# A nanobody against a TonB C-terminal domain, change by change

The target was a TonB C-terminal domain-containing protein from Xanthomonadaceae: MPMQGQMPPPRYPSAALRRGDAGDVVVRVDVDAAGNPGGVTLVQRSGSRDLDRAAMEAVRHWRFHPAQRNGQPIAGSLDIPFEFKPAQ

The starting binder was a 120-residue nanobody: QLQLVETGGGLVKPGGSLRLSCVVSGFTSSKSWMAWVRQAPGKELEWVSDIYSPSNNTYYADSVKGRFTISTDNAKNTLYLQMSSLKPEDTAVYYCARISFRPGAPKTYWGQGTQVTVSS

Folding the sequences together gives this model.
């Protein structure tokens, strides 16, 4: 689970915005027992490398509530879907 | 048009069961975090449960763990909360929520809520 207030949003890359790139990205984040992000992989690509990279970069700055087993924090992973839409 | 519509609330005796439904429309992607959030009279909002159905990641508040089950039926665009062993302290308005992560601040879309009353 992402920590509320610890989720700096991705930036819409300037080049992607000028081209009109849009789409959905799903990023898988490995989260350690302390709630820190580790490995980041793409589960779903948007069709734009710039958007995919922006989503991956954003989650590196997030903090998470770690997974639990019998009341003890453990490492885990979770998927974060991002929506990139033209100016709204 | 973006809508979340909750149904299934009502009056039930302690120990009883209810199933809440939330029908979702107007979203182009079913890949999102969905949640149930409740507000008891005179209390703050309480995050009850959430789910990301593609990976079946779920969360439950300690107060409901073992008694409530969150699930989805993507073919029907519907989120469920199966509630059992209901207690008077579960009395609240229950809201369905969808969380959208995007450039800028995340946006939460809310339903209108459905009342659940647990009373003898």
């Amino acid at each position: 689970m992402p920590m509320q207030g610890q989720m700096p949003p991705p930036r819409y890359p300037s080049a992607a915005l000028r081209r009109g790139d849009a789409g959905d990205v799903v990023v898988r984040v490995d989260v350690d027992a302390a709630g820190n992000p580790g490995g980041v992989t793409l589960v779903q690509r948007s069709g734009s490398r710039d958007l995919d990279r922006a989503a991956m970069e954003a989650v590196r700055h997030w903090r998470f509530h770690p997974a639990q087993r019998n009341g003890q924090p453990i490492a885990g992973s979770l998927d974060i879907p991002f929506e990139f839409k033209p100016a709204q | 048009q973006l809508q979340l519509v909750e149904t299934g609330g009502g009056l039930v005796k302690p120990g009883g069961s209810l199933r809440l439904s939330c029908v979702v429309s107007g979203f182009t992607s079913s890949k999102s975090w969905m949640a149930w959030v409740r507000q008891a009279p005179g209390k703050e909002l309480e995050w009850v449960s959430d789910i990301y159905s593609p990976s079946n990641n779920t969360y439950y508040a300690d107060s409901v763990k073992g008694r409530f089950t969150i699930s989805t039926d993507n073919a029907k665009n519907t989120l469920y909360l199966q509630m059992s062993s209901l207690k008077p302290e579960d009395t609240a308005v229950y809201y369905c929520a969808r969380i959208s992560f995007r450039p800028g601040a995340p946006k939460t879309y809310w339903g209108q809520g459905t009342q659940v009353t647990v009373s003898s």

The site centered on the target's strand from L78 to F84, with nearby residues including M1, Y12, Q44 and W62. The nanobody met it with all three binding loops, CDR1, CDR2 and CDR3. Numbering runs sequentially along each chain, not by an antibody scheme.

Every structure and binding outcome here was computed, and none was measured. Each mutant was compared with the parent sequence, meaning the best design up to that point.

## F101V

The model estimated that F101V diminished binding. In CDR3, F101 had nestled against the target's M7, W62, I80, P81 and F82, while its backbone hydrogen-bonded to that of E83. Valine gave no reliable pose, probably because it is too short to fill this hydrophobic patch. F101 stayed.

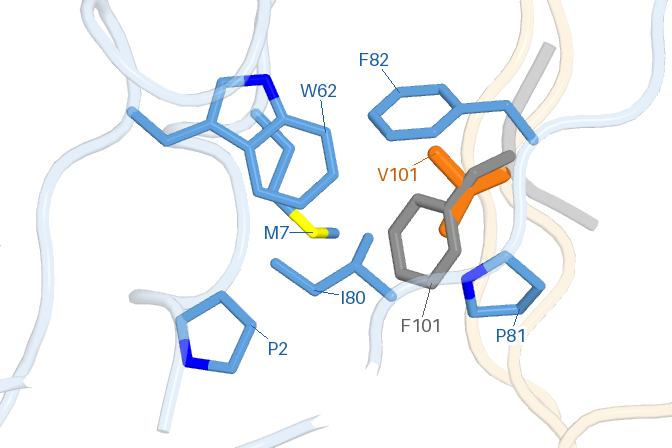
F101V, with the old side chain gray, the new one orange, and target residues including M7, W62, I80 and F82 blue. The close-ups each come from a single predicted structure, whose polar contacts are dashed; the text counts only contacts that most of the models share.

## W33M

As for W33M, the binder ended up with far worse predicted binding. W33, in CDR1, had lain against the target's M1, L78 and P81 and hydrogen-bonded to the D79 backbone. The mutant could not be placed with confidence and was dropped. Methionine is hydrophobic, but lacks tryptophan's broad ring and hydrogen-bond donor.

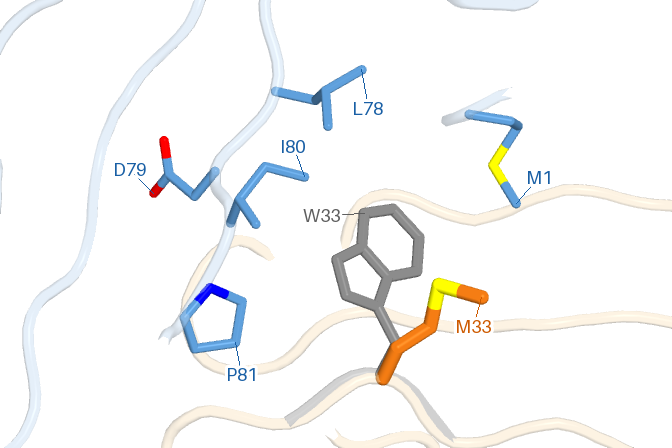
W33M laid onto the parent's pose, beside target M1, L78, D79 and P81.

## R98G

Introducing R98G sharply lowered the predicted affinity. R98, in CDR3, had formed a salt bridge with the target's E83, and the mutant's pose was uncertain. Glycine removes the positive charge and may also loosen the loop, so R98 remained.

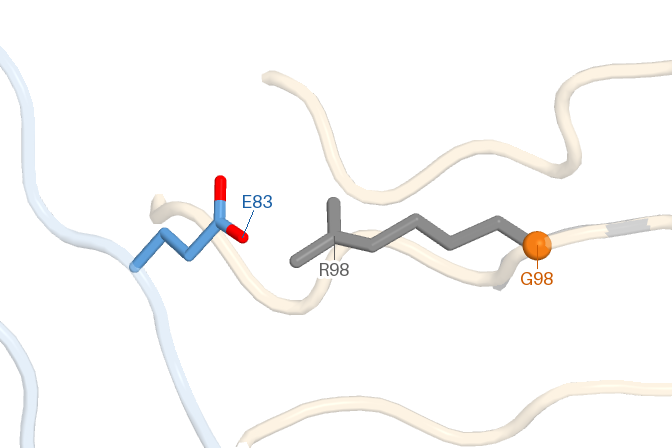
R98G laid onto the parent's pose, beside target E83.

## Y52F

The computed effect of Y52F on binding, judged against the parent sequence, was a large reduction. Y52, in CDR2, had rested on the target's D79 and P81. Phenylalanine keeps the ring, yet no dependable pose emerged. The hydroxyl apparently mattered, although the contacts did not show why. Tyrosine was retained.

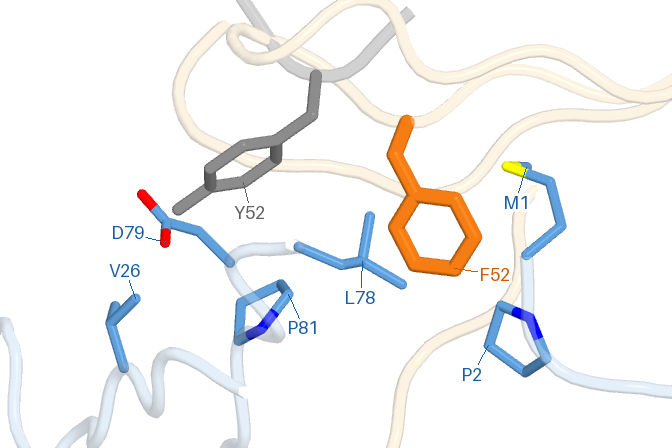
Y52F with target residues including V26, D79 and P81.

## R98Q

The model estimated that R98Q greatly weakened binding. Like glycine, glutamine left the pose unresolved and was rejected. It is polar but shorter than arginine and uncharged, suggesting that polarity alone could not replace the salt bridge to the target's E83.

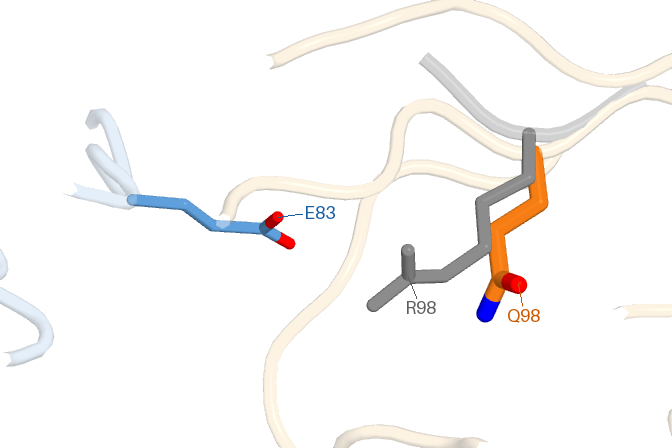
R98Q superimposed on the parent's pose, near target E83.

## P103G

With P103G, the binder was predicted to bind far worse. P103, in CDR3, had sat against the target's Y12 and F84, and proline's ring generally suits such aromatic surfaces. Glycine offers neither that ring nor its rigidity, which may explain the lack of a convincing pose. The change was discarded.

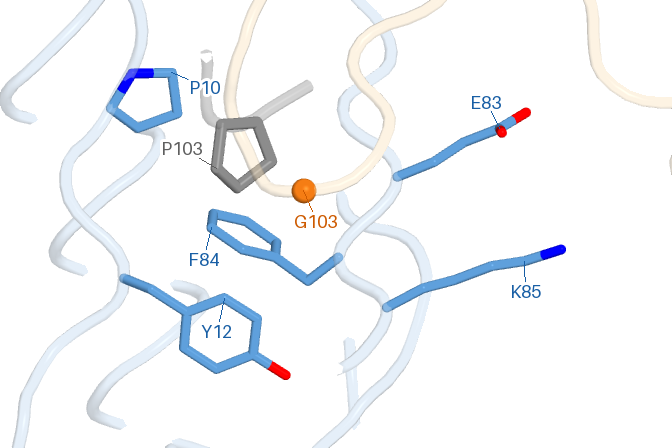
P103G with target residues including P10, Y12 and F84.

## P103M

Introducing P103M steeply lowered the expected affinity. No trustworthy pose replaced proline's fit against the target's Y12 and F84. Since both tiny glycine and larger, hydrophobic methionine fared badly, proline's shape and backbone constraint probably counted more than bulk. P103 stayed.

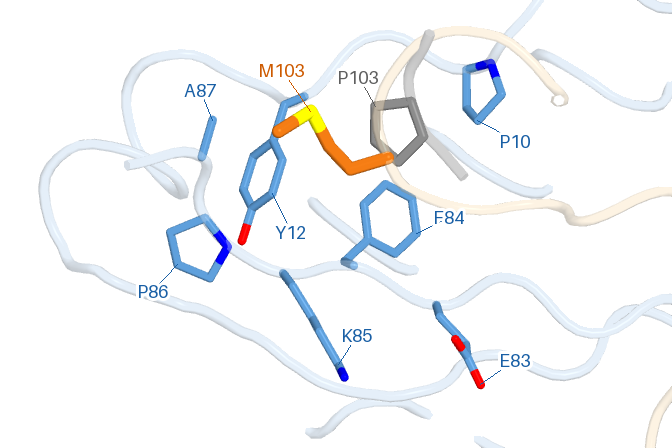
P103M with target residues including Y12, F84 and K85.

## N57Q

The predicted effect of N57Q on binding was an improvement. N57, in CDR2, had only grazed the target's S77, L78 and D79. Q57 lay against L78 and D79 and hydrogen-bonded to the S77 and D79 backbones and the D79 side chain. The binder's S55 also gained a hydrogen bond to D79. An extra methylene apparently brought the amide within reach of the strand, and this mutant became the parent sequence.

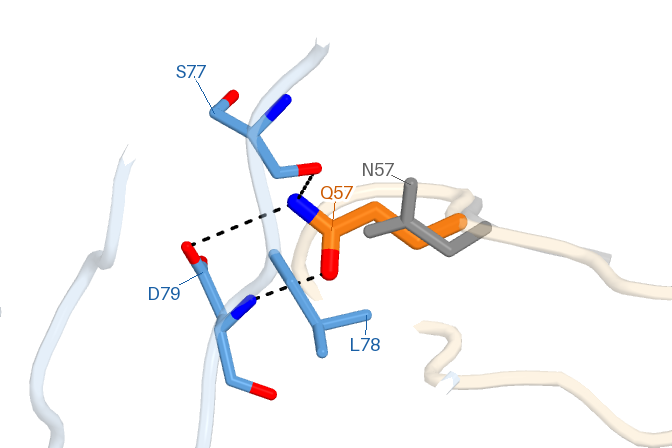
N57Q beside target S77, L78 and D79.

## P54R

The model estimated that P54R greatly diminished binding. P54, in CDR2, had made no lasting target contact, so lost contacts at that position could not explain the mutant's uncertain pose. Arginine may have disturbed the loop in this particular sequence, and the parent was kept.

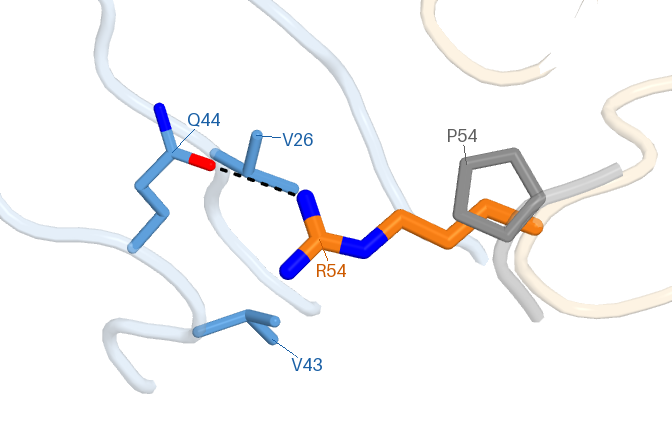
P54R near target V26, V43 and Q44.

## Y52F in the N57Q parent

As for Y52F, the binder again ended up with far worse predicted binding. Tyrosine had still leaned on the target's D79 and P81, and phenylalanine again yielded no reliable complex. The binder's Q57 evidently did not compensate for the missing hydroxyl, so Y52 remained.

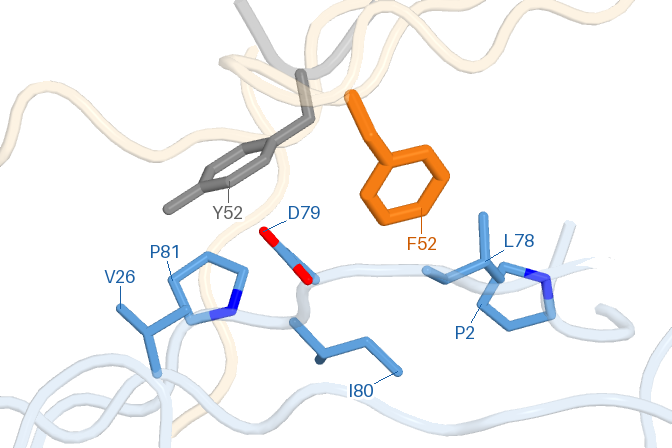
Y52F with target residues including L78, D79 and P81.

## S100L

Introducing S100L raised the predicted affinity. This CDR3 position traded serine's hydrogen bond to the target's E83 for leucine's packing against the same residue. Glutamate has a nonpolar stem beneath its charged tip, and covering it may have been worth more than a hydrogen bond that water could also supply. L100 was carried forward.

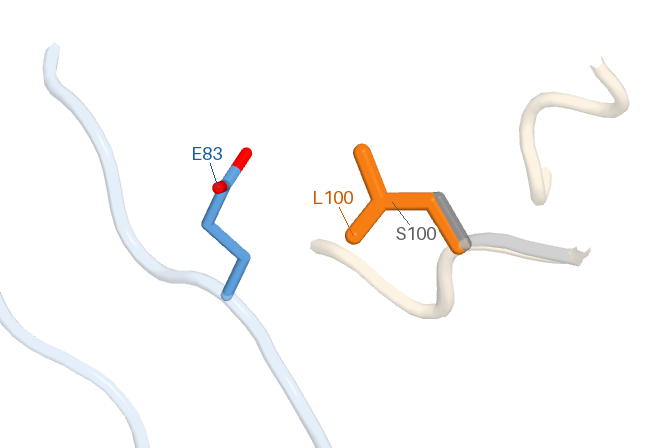
S100L beside target E83.

## W33I and Y52F

The computed effect of W33I with Y52F was a large reduction in binding. Both original rings had touched the target's P81, with W33 also meeting L78 and the D79 backbone, and Y52 meeting D79. The double mutant had no credible pose and was dropped. Because Y52F had been damaging alone, isoleucine's share of the loss was unclear.

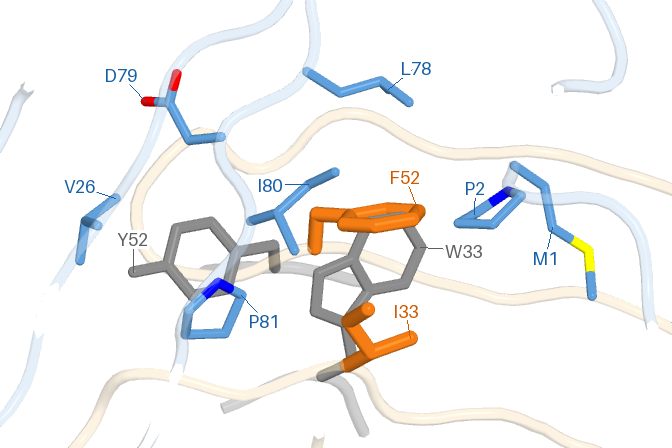
W33I and Y52F with target residues including M1, L78, D79 and P81.

## S29L

The model estimated that S29L boosted binding. Neither residue at this CDR1 position touched the target consistently. Elsewhere, the binder's W33, framework W47 and S55 gained packing against the target's P2, Q4 and D79, respectively, while W33 lost its hydrogen bond to the D79 backbone. The benefit was presumably indirect, perhaps a shift in how the loops sat. L29 joined the parent sequence.

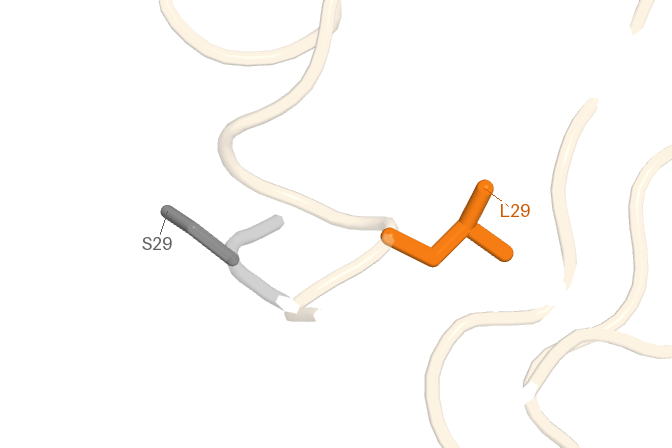
S29L with the old binder laid onto the new pose and no target residue close enough to draw.

## P54R and L100V

With P54R and L100V together, the binder was predicted to bind better. Where proline had made no regular contact, R54 lay against the target's Q44 and hydrogen-bonded to it, as suits a long side chain rich in donors. V100 preserved leucine's packing against the target's E83, while the binder's F101 lost contact with target P81.

Both changes were kept, but neither could be credited alone. P54R had fared badly with serines at binder positions 29 and 100, so its effect probably depended on the surrounding sequence.

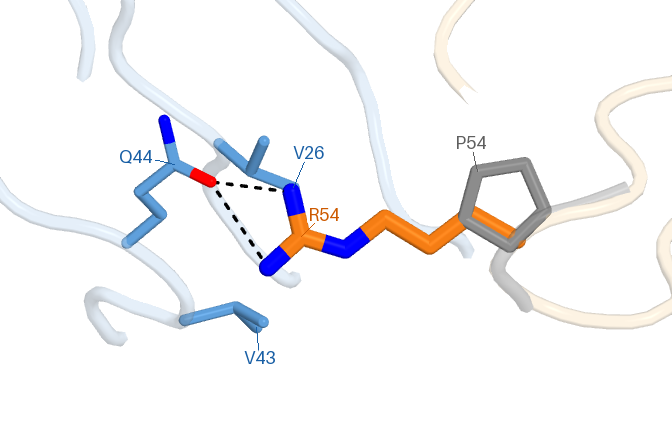
P54R beside target V26, V43 and Q44.

## F101N

Introducing F101N sharply lowered the predicted affinity. Asparagine kept the contacts with the target's W62, F82 and E83 backbone and added a hydrogen bond to the P81 backbone. However, it lost I80, and the binder's W33 came away from target L78 and P81. As with valine, a smaller side chain seemed unable to replace the aromatic ring, so F101 stayed.

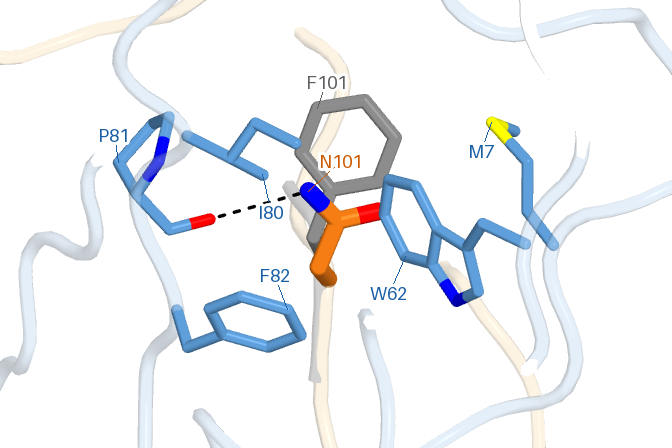
F101N with target M7, W62, I80, P81 and F82.

## G104S

The modelled effect of G104S on binding, judged against the parent sequence, was a reduction. G104, in CDR3, had brushed the target's P9 and P10. Serine only skimmed P9, and the binder's neighboring P103 lost its packing against P10. Glycine may have allowed a backbone turn that positioned the proline, and it was retained.

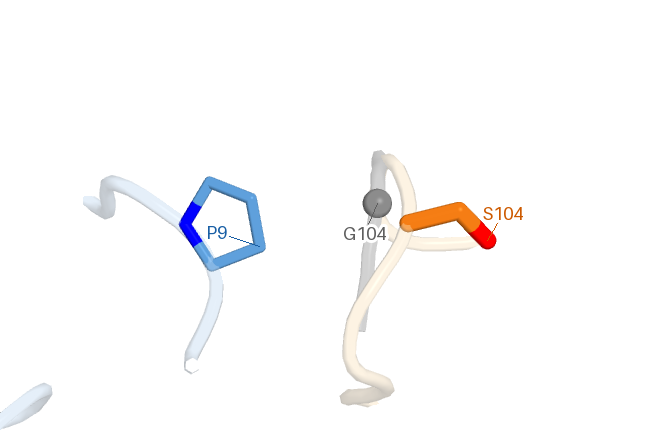
G104S beside target P9.

## The resulting design

The best design overall carried S29L, P54R, N57Q and S100V. It had a confidently modelled interface and was predicted to bind far better than the start.

Its sequence was: QLQLVETGGGLVKPGGSLRLSCVVSGFTLSKSWMAWVRQAPGKELEWVSDIYSRSNQTYYADSVKGRFTISTDNAKNTLYLQMSSLKPEDTAVYYCARIVFRPGAPKTYWGQGTQVTVSS

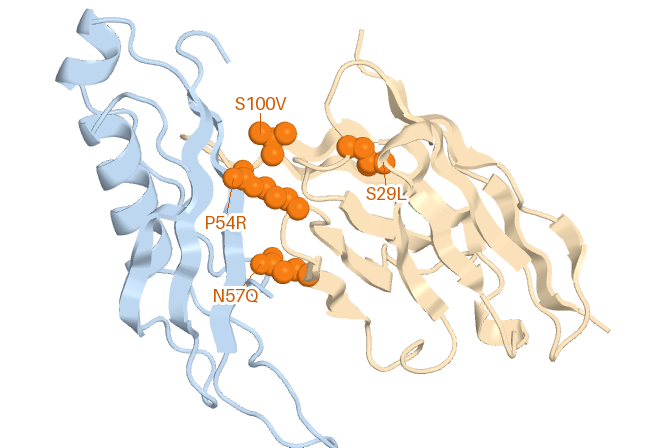
The final complex, with the target pale blue, the binder pale orange and side chains that differ from the start as orange spheres.

## What this target wants from a binder

The predictions favored rings against the target's nonpolar surfaces: binder W33 over L78 and P81, Y52 over D79 and P81, F101 against W62, I80 and F82, and P103 against P10, Y12 and F84.

Around that core, they favored polar side chains that reached their partners, with binder Q57 and S55 at target D79 and, in the later sequence only, R54 at target Q44. Leucine or valine at binder position 100 suited target E83, and leucine at position 29 seemed to help indirectly. Binder R98 was preferred to glycine or glutamine, although its salt bridge was not among the final contacts.

The predictions argued against shrinking the binder's aromatic residues, removing the Y52 hydroxyl, or disturbing P103 and G104. They also cautioned against giving up hydrophobic packing just to gain a hydrogen bond.